The target is a DUF5611 domain-containing protein from Thermoplasmatales.

Target sequence: MVRDYPVKRNFKTDLETLLSKCRTYDPEANARDGHIFMSVPGLKRIEIYAEGKKIFVTTETDTGYREPEKTVKIYNALIEDLTGYSAKERKKMLTK

Starting minibinder sequence: SDKEQIAEIEKMIRSDKILASQLPPEIRGKRMRQVNEIERVFLRYGKRSKRARKRIIKRLEKLHKILVEANM

A model of the two together, with the target as the first chain:
């Protein structure tokens, strides 16, 4: 599943900055061809890249993980760290 | 063991209720009803039947994907 997220104007979207932040969630996060590949509990694969002031995130859900609410918390924390917008702020943007 | 599997299902149901409760109003009721139906089946059959527990886990895994992705 693919999503795109706006990034706050004062947040950097260069690969090295994004990868450093990703590694606080998955120390084995790595970059290949300008895309970051990582995982967290409940998401087998997360692929991240930036274009302009947006990041594009592709995920594959691990349906075998037994605590999916923790997955959502971790994922939303990651996206907030990368973009500067909380899940609440992002939800408000969609509804105006 | 049976006890571990029962505890696992209880945890999965609790997690799914949390996620369903966080959904937009348009779909929240439908997803909560799905979780509650699985819980009813679990309470009726799940403590007595390993086969019922395996079926319940499969239903919860399907719903997990839906609920996680709807909340991301």
């Amino acid at each position: 599943m693919v999503r795109d997220y706006p990034v706050k104007r004062n947040f950097k979207t260069d690969l090295e900055t994004l990868l450093s932040k990703c590694r606080t969630y998955d120390p084995e996060a790595n970059a290949r061809d300008g895309h970051i590949f990582m995982s967290v509990p409940g998401l087998k694969r997360i692929e991240i890249y930036a274009e302009g002031k947006k990041i594009f995130v592709t995920t594959e859900t691990d349906t075998g993980y037994r605590e999916p609410e923790k997955t959502v918390k971790i994922y939303n924390a990651l996206i907030e760290d990368l973009t500067g917008y909380s899940a609440k702020e992002r939800k408000k943007m969609l509804t105006k | 063991s049976d006890k571990e599997q029962i505890a696992e299902i209880e945890k999965m149901i609790r997690s799914d209720k949390i996620l369903a409760s966080q959904l937009p109003p348009e779909i929240r009721g439908k997803r909560m009803r799905q979780v509650n139906e699985i819980e009813r089946v679990f309470l009726r059959y799940g403590k007595r039947s390993k086969r019922a527990r395996k079926r319940i886990i499969k239903r919860l895994e399907k719903l997990h994907k839906i609920l996680v992705e709807a909340n991301m």

All structures and outcomes described here are computed predictions, untested by experiment.

The first step changes binder Asn71, in helix 3, to Leu. In summary, the prediction is an improvement. Both side chains rest against target Val72, but the hydrophobic leucine is probably the better partner for a valine. Its backbone also gains a hydrogen bond to target Asn76. Elsewhere, binder Lys11 forms a salt bridge with target Glu67, while binder Ile18 eases away from target Glu69. This variant becomes the incumbent, the best design so far and the basis for the next substitution.

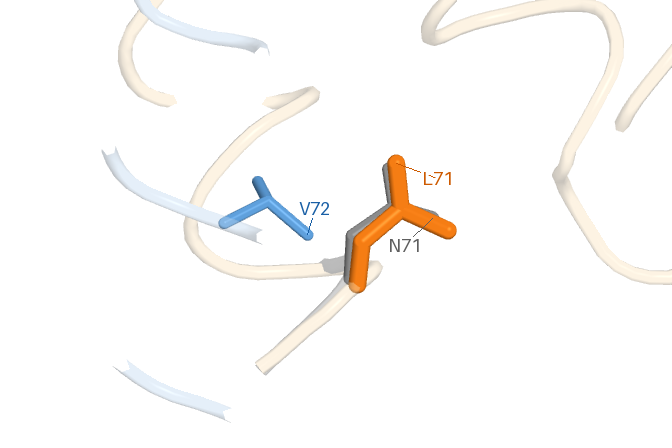
Binder Asn71 to Leu beside target Val72, with the old side chain in gray, the new one in orange and the target in blue. Each close-up shows one of several predicted models, with close polar atoms joined by dashes; the text follows the consensus of the predictions, so the two can differ.

Step 2 combines binder Ile18 to Leu, Val68 to Ala and Met72 to Arg. For this variant, we would expect binding to be far weaker than the incumbent's. Beforehand, Ile18 only grazes target Glu69, Val68 meets target Pro68 and Val72, and Met72 lies among target Arg3, Leu43, Thr59 and Tyr75. The variant cannot be placed reliably on the target, so its contacts are unknown. A positive charge near target Arg3 may be unfavorable, but the three effects cannot be separated. None of the substitutions is kept.

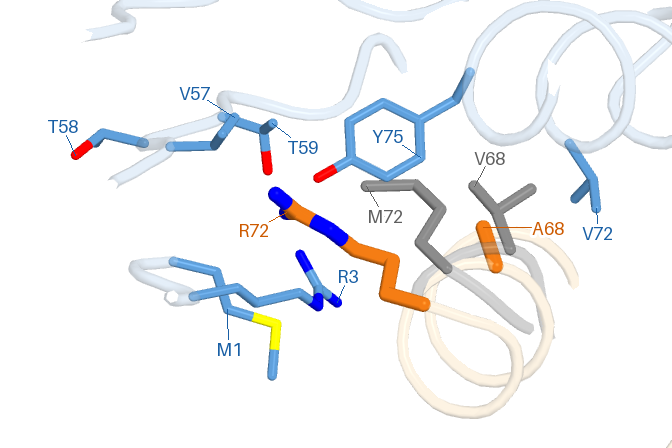
Binder Met72 to Arg and Val68 to Ala, overlaid on the earlier design's pose, with target Arg3, Thr59, Val72 and Tyr75.

Step 3 changes binder His64, in helix 3, to Leu. Carrying this substitution, the binder is predicted to attach more firmly. Histidine touches target Pro68, whereas leucine reaches both Pro68 and Thr63. The broader nonpolar contact may outweigh the loss of the binder's Lys11 salt bridge and of the contact between binder Val68 and target Pro68. Leu64 joins Leu71 in the incumbent.

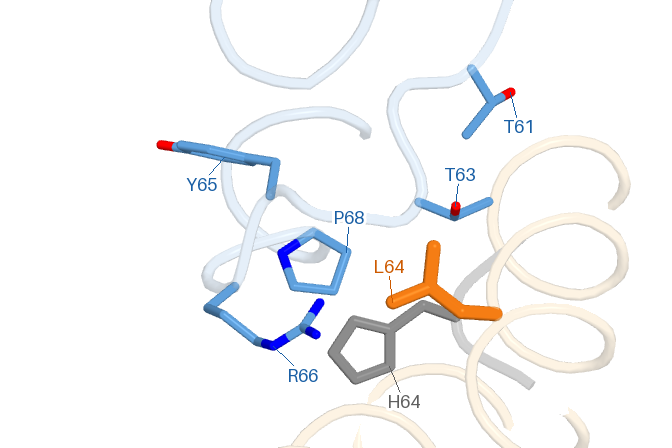
Binder His64 to Leu, with target Thr63, Tyr65, Arg66 and Pro68.

Step 4 changes binder Val68, a turn farther along the helix, to Ile. The computed verdict is strongly detrimental. Isoleucine keeps the contact with target Val72 and adds one with Pro68, but the neighboring binder Glu69 loses its hydrogen bond to target Thr61. The extra bulk may disturb the seating of the helix, so added contact need not mean a better fit. Val68 stays.

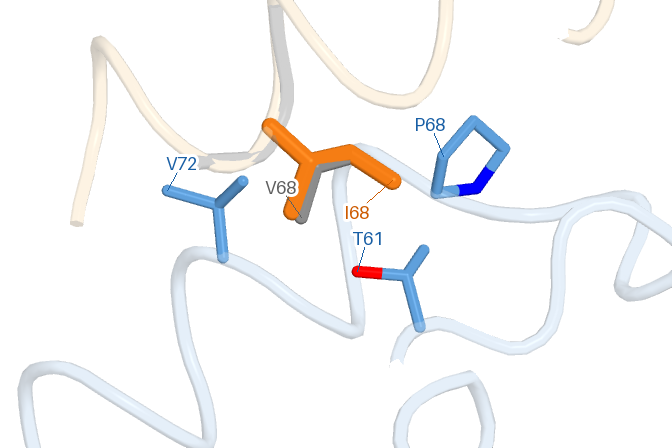
Binder Val68 to Ile, with target Thr61, Pro68 and Val72.

Step 5 changes the binder's C-terminal Met72 to Ser. The variant is modelled as a severely compromised binder. In the incumbent, methionine nestles against target Leu43, Thr59 and Tyr75. Serine retains only Tyr75, although its backbone hydrogen-bonds to target Arg3. The salt bridge from binder Glu61 to target Arg66 also disappears, as does the bond from binder Glu69 to target Thr61. Serine is probably too small and polar to fill this pocket, and the incumbent stands.

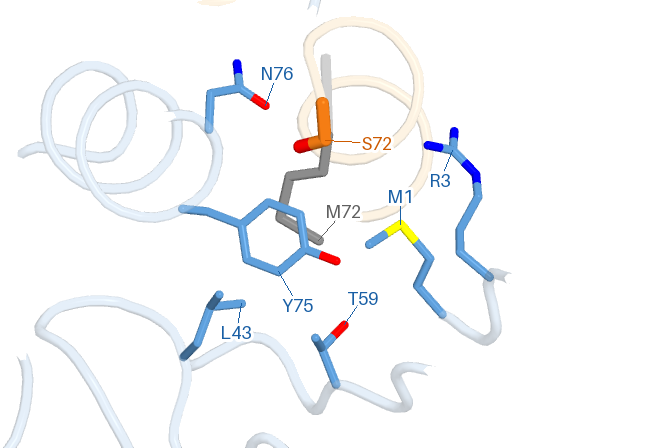
Binder Met72 to Ser, with target Arg3, Leu43, Thr59 and Tyr75.

Step 6 changes binder Ile18, in helix 1, to Tyr. The prediction amounts to a setback. Isoleucine hardly reaches target Glu69, while tyrosine lies against it. An aromatic ring may be a poor neighbor for a carboxylate that favors water, but the contacts do not clearly explain the loss. Ile18 is retained.

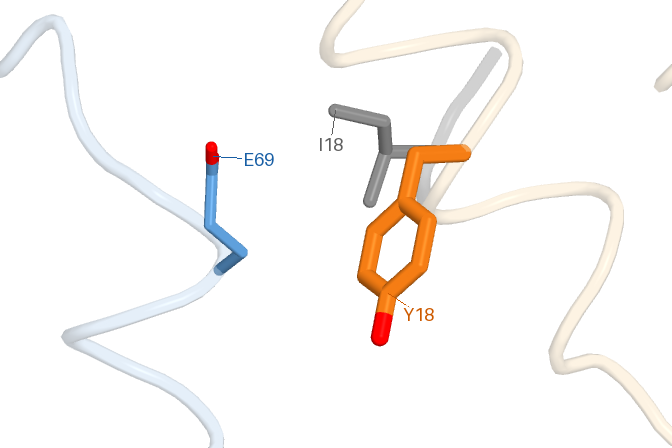
Binder Ile18 to Tyr beside target Glu69.

Step 7 combines binder Lys62 to Ala, Leu64 to Gln and Met72 to Leu. We would expect this variant to bind far more strongly than the incumbent. Position 62 has no lasting contact with the target in either form. Gln64 gives up target Thr63 but keeps Pro68 and hydrogen-bonds to the backbone of target Tyr65, which a leucine side chain cannot do. Leu72 preserves the contacts with target Leu43, Thr59 and Tyr75, adds Arg3 and Val72, and bonds through its backbone to target Tyr5.

The binder's Lys11 salt bridge returns, while its Leu71 loses the bond to target Asn76. Both the new polar bonds and a better-filled pocket are plausible contributors, though this step alone cannot assign credit. All three substitutions enter the incumbent.

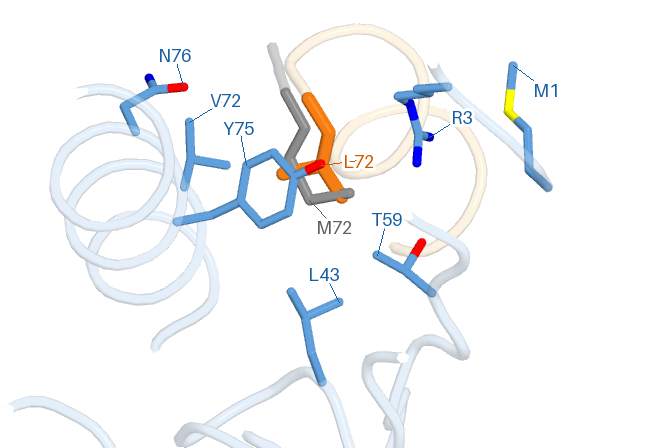
Binder Met72 to Leu, with target Arg3, Leu43, Thr59, Val72 and Tyr75.

Step 8 changes binder Glu61, in helix 3, to Asp. With this substitution, the binder is expected to attach much less firmly. Both acids touch target Thr63 and form a salt bridge with target Arg66, and binder Gln64 even gains a hydrogen bond to the Thr63 backbone. These contacts do not account for the result, although the shorter side chain may reach the arginine with poorer geometry. Glu61 stays.

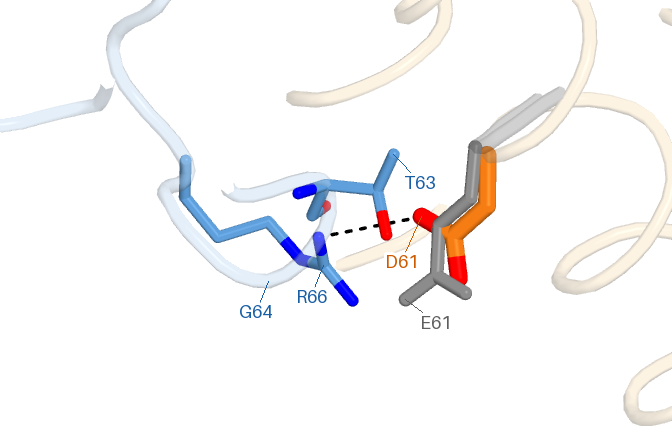
Binder Glu61 to Asp, with target Thr63, Gly64 and Arg66.

Step 9 changes binder Gln64 to Ala. The predicted effect is highly detrimental. Alanine touches target Thr63 but loses both the Tyr65 backbone bond and the Pro68 contact. The binder shifts, gaining contacts through its Ser15 and Ile18 while losing its salt bridges from Lys11 to target Glu67 and from Glu61 to target Arg66. This suggests that the glutamine helps hold the binder in register, and it is retained.

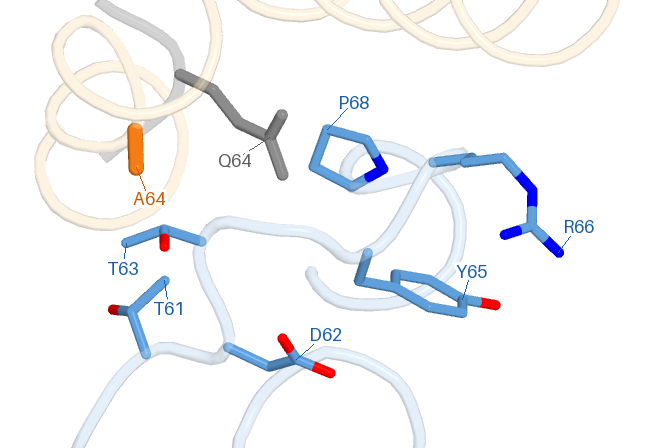
Binder Gln64 to Ala, with target Thr63, Tyr65, Arg66 and Pro68.

Step 10 combines binder Ser15 to Arg, Glu61 to Thr and Glu69 to Asn. In the prediction, the variant behaves as a much poorer binder. Arg15, in helix 1, trades serine's hydrogen bond to target Glu69 for one to the backbone of target Arg66. Thr61 still touches target Thr63 but cannot form a salt bridge, while Asn69 preserves the bonds to target Arg3 and Thr61. Binder Glu8 and Lys11 lose their packing against Arg66, and the Lys11 salt bridge breaks. Removing an acid and adding a base near the target's arginine may be costly, although no single cause is isolated. The incumbent is unchanged.

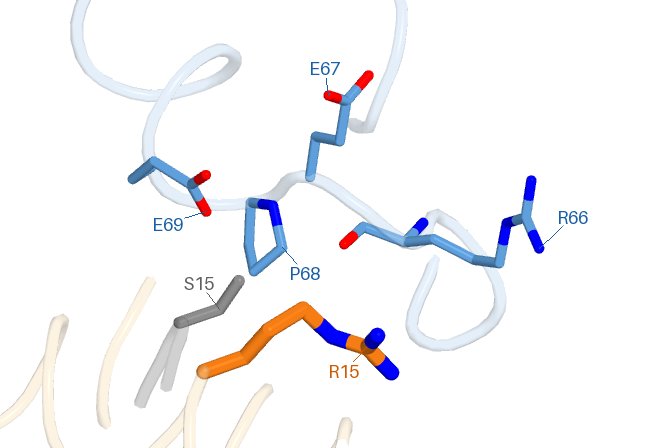
Binder Ser15 to Arg, with target Arg66, Glu67, Pro68 and Glu69.

Step 11 changes binder Leu19, in helix 1, to Arg. In sum, a large setback is predicted. Leucine covers target Pro68 and Glu69; arginine gains a salt bridge to that glutamate but leaves the proline. Binder Ser15 loses its hold on the same two residues, and binder Lys11 loses its salt bridge. The new charge pair apparently cannot repay the disruption around it, so Leu19 stays.

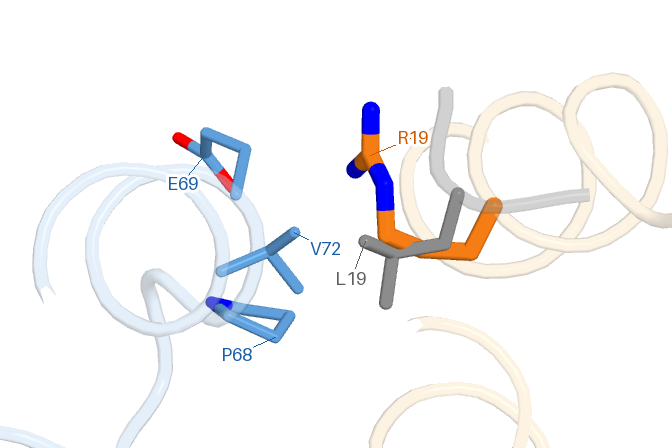
Binder Leu19 to Arg, with target Pro68, Glu69 and Val72.

Step 12 combines binder Ile57 to Asp, Gln64 to Asp and Leu72 to Glu. Here we would expect much weaker binding than the incumbent's. No dependable bound arrangement emerges, so only the old contacts offer guidance. Ile57 merely brushes target Arg66, but Gln64 bonds to the target's Tyr65 backbone and Leu72 fills the pocket at target Leu43 and Tyr75. Aspartate lacks glutamine's hydrogen-bond donor, and burying glutamate is costly; either could contribute. The variant is discarded.

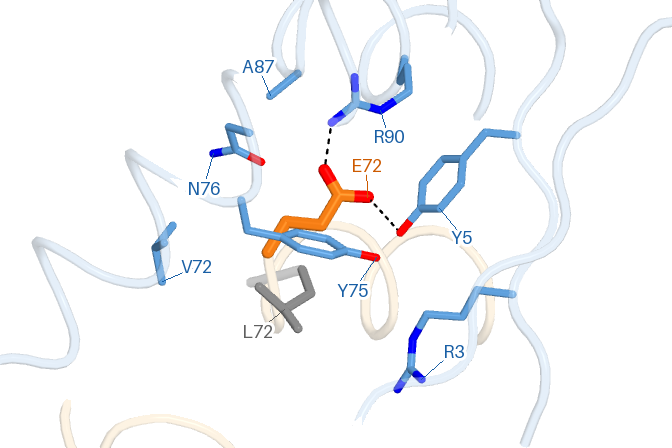
Binder Leu72 to Glu, with target Arg3, Tyr5, Val72 and Tyr75.

Step 13 changes binder Leu71 to Asp. Bearing aspartate, the binder is predicted to hold the target less firmly. The contact with target Val72 persists, and binder Gln64 gains one with target Thr63. As with the original asparagine, a polar group probably suits the valine's methyl groups less well than leucine does. Leu71 is kept.

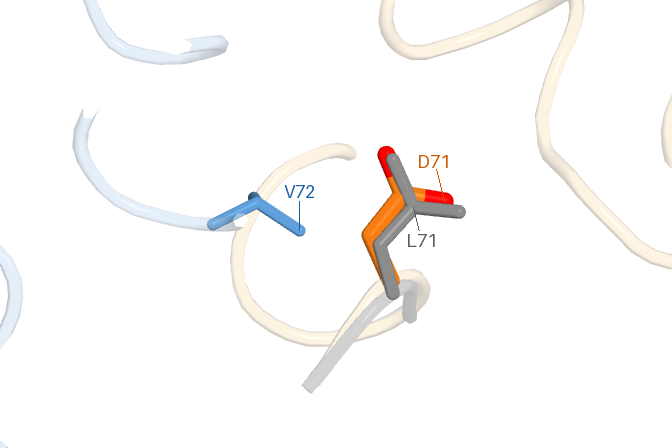
Binder Leu71 to Asp beside target Val72.

Step 14 changes binder Leu71 to Phe. The modelled verdict is markedly detrimental. Phenylalanine also meets target Val72, but the surrounding contacts rearrange. Despite gains by binder Gln64, Val68 and the Leu72 backbone, binder Leu72 parts from target Val72, binder Lys65 parts from target Thr63, and the Lys11 salt bridge is lost. The ring may be too bulky, implying that size matters here as well as hydrophobicity. The incumbent stands.

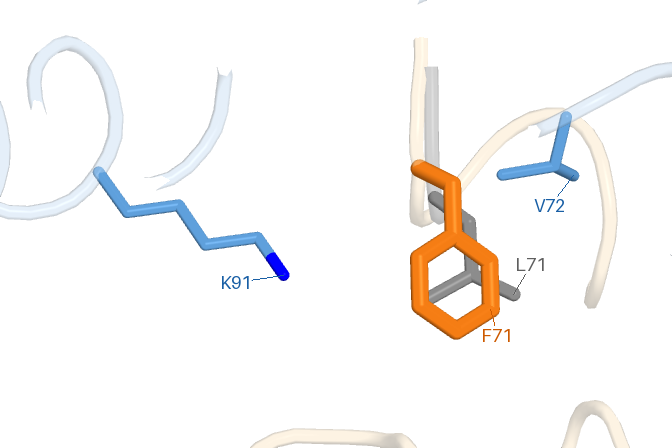
Binder Leu71 to Phe, with target Val72 and Lys91.

Step 15 combines binder Leu19 to Glu, Glu69 to Ala and Leu71 to Ile. The variant is predicted to be a greatly compromised binder. Its position on the target is too uncertain to assign contacts. In the incumbent's arrangement, Glu19 would face the like charge of target Glu69, Ala69 could offer no side-chain bond to target Thr61, and Ile71 would present a different shape to target Val72. Their shares of the loss are unknown, and none is adopted.

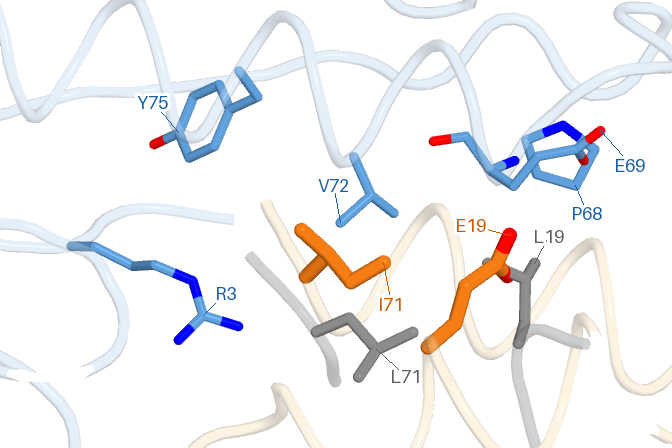
Binder Leu19 to Glu and Leu71 to Ile, with target Pro68, Glu69, Val72 and Tyr75.

Step 16 returns binder Gln64 to Leu. The computed result is a major setback. Leucine touches target Thr63 and Pro68, but the bond to the target's Tyr65 backbone is gone, along with the binder's Lys11 salt bridge. This reversal isolates one part of step 7 and shows that glutamine matters in the present background, probably through that backbone bond. Gln64 remains.

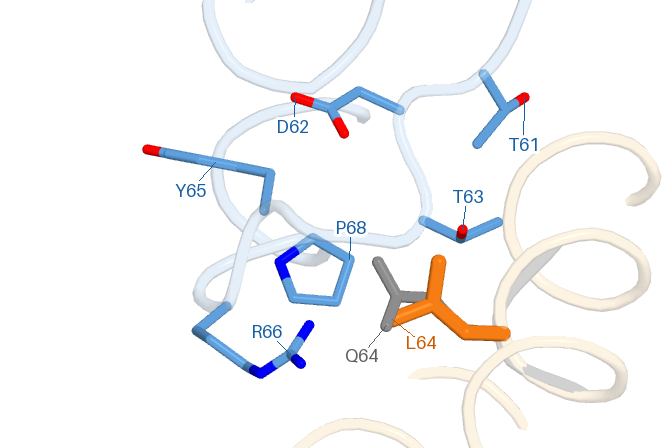
Binder Gln64 to Leu, with target Thr63, Tyr65, Arg66 and Pro68.

Step 17 changes binder Glu69, in helix 3, to Leu. Binding is expected to be far weaker than the incumbent's. The residue's backbone still bonds to target Arg3, but leucine cannot replace the hydrogen bond to target Thr61, and binder Leu72 loses its packing against Arg3. The threonine hydroxyl appears to need a polar partner. The binder keeps Glu69.

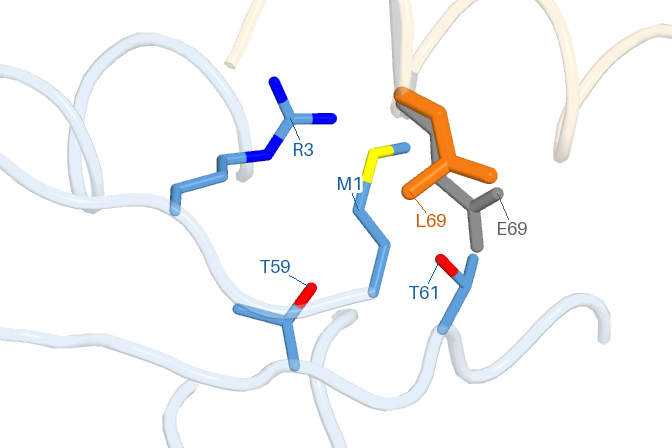
Binder Glu69 to Leu, with target Met1, Arg3, Thr59 and Thr61.

Step 18 combines binder Ser15 to Ala, Glu61 to Ala and Glu69 to Asn. Carrying these, the binder is predicted to attach less firmly. Ala15 still touches target Pro68 but loses the hydrogen bond to target Glu69, and Ala61 still touches target Thr63 but loses the salt bridge to Arg66. Asn69 again preserves the bonds to target Arg3 and Thr61, while binder Lys11 loses its salt bridge. The missing polar links plausibly explain the decline. It is milder than in step 10, which shares Asn69, so the alanine pair seems better tolerated than Arg15 with Thr61. The variant is not kept.

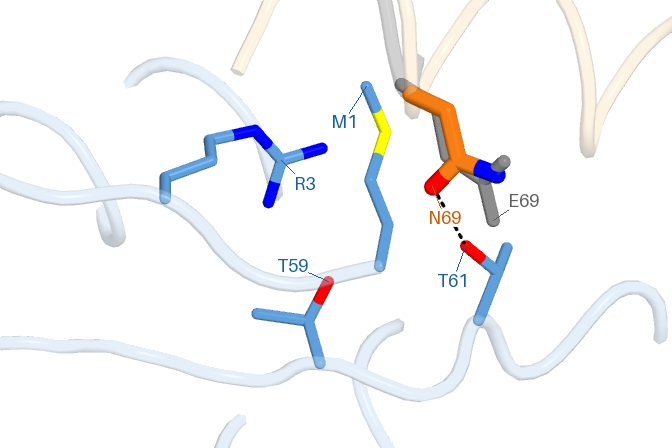
Binder Glu69 to Asn, with target Met1, Arg3, Thr59 and Thr61.

The best design overall is the incumbent from step 7, which is predicted to bind far better than the starting design. Its net substitutions are Lys62 to Ala, His64 to Gln, Asn71 to Leu and Met72 to Leu.

Final sequence: SDKEQIAEIEKMIRSDKILASQLPPEIRGKRMRQVNEIERVFLRYGKRSKRARKRIIKRLEALQKILVEALL

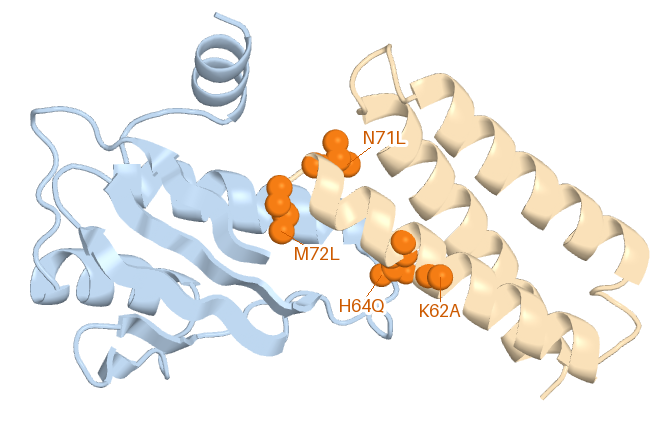
The final complex, with the target in pale blue, the binder in pale orange and the side chains that differ from the start as orange spheres.

For this target, the predictions favor a binder whose helix 3 combines well-placed polar groups with hydrophobic side chains of moderate size. The polar set comprises binder Glu61 paired with target Arg66, binder Gln64 bonded to the backbone of target Tyr65, and binder Glu69 bonded to target Thr61. The hydrophobic set comprises a compact binder Val68, binder Leu71 against target Val72, and the terminal Leu72 in the pocket lined by target Leu43, Thr59 and Tyr75, although leucine's advantage over methionine there is never isolated. On helix 1, the favored design places Glu8 and Met12 at target Arg66, Lys11 at target Glu67, and Ser15 and Leu19 over target Pro68 and Glu69.

The predictions disfavor shortening the acid at binder position 61, removing side-chain hydrogen bonding at 64 or 69, and placing a small polar residue at 72. They also argue against a charge at 19 or 71 and extra bulk at 18, 68 or 71. A new contact is best judged together with the neighboring contacts it displaces.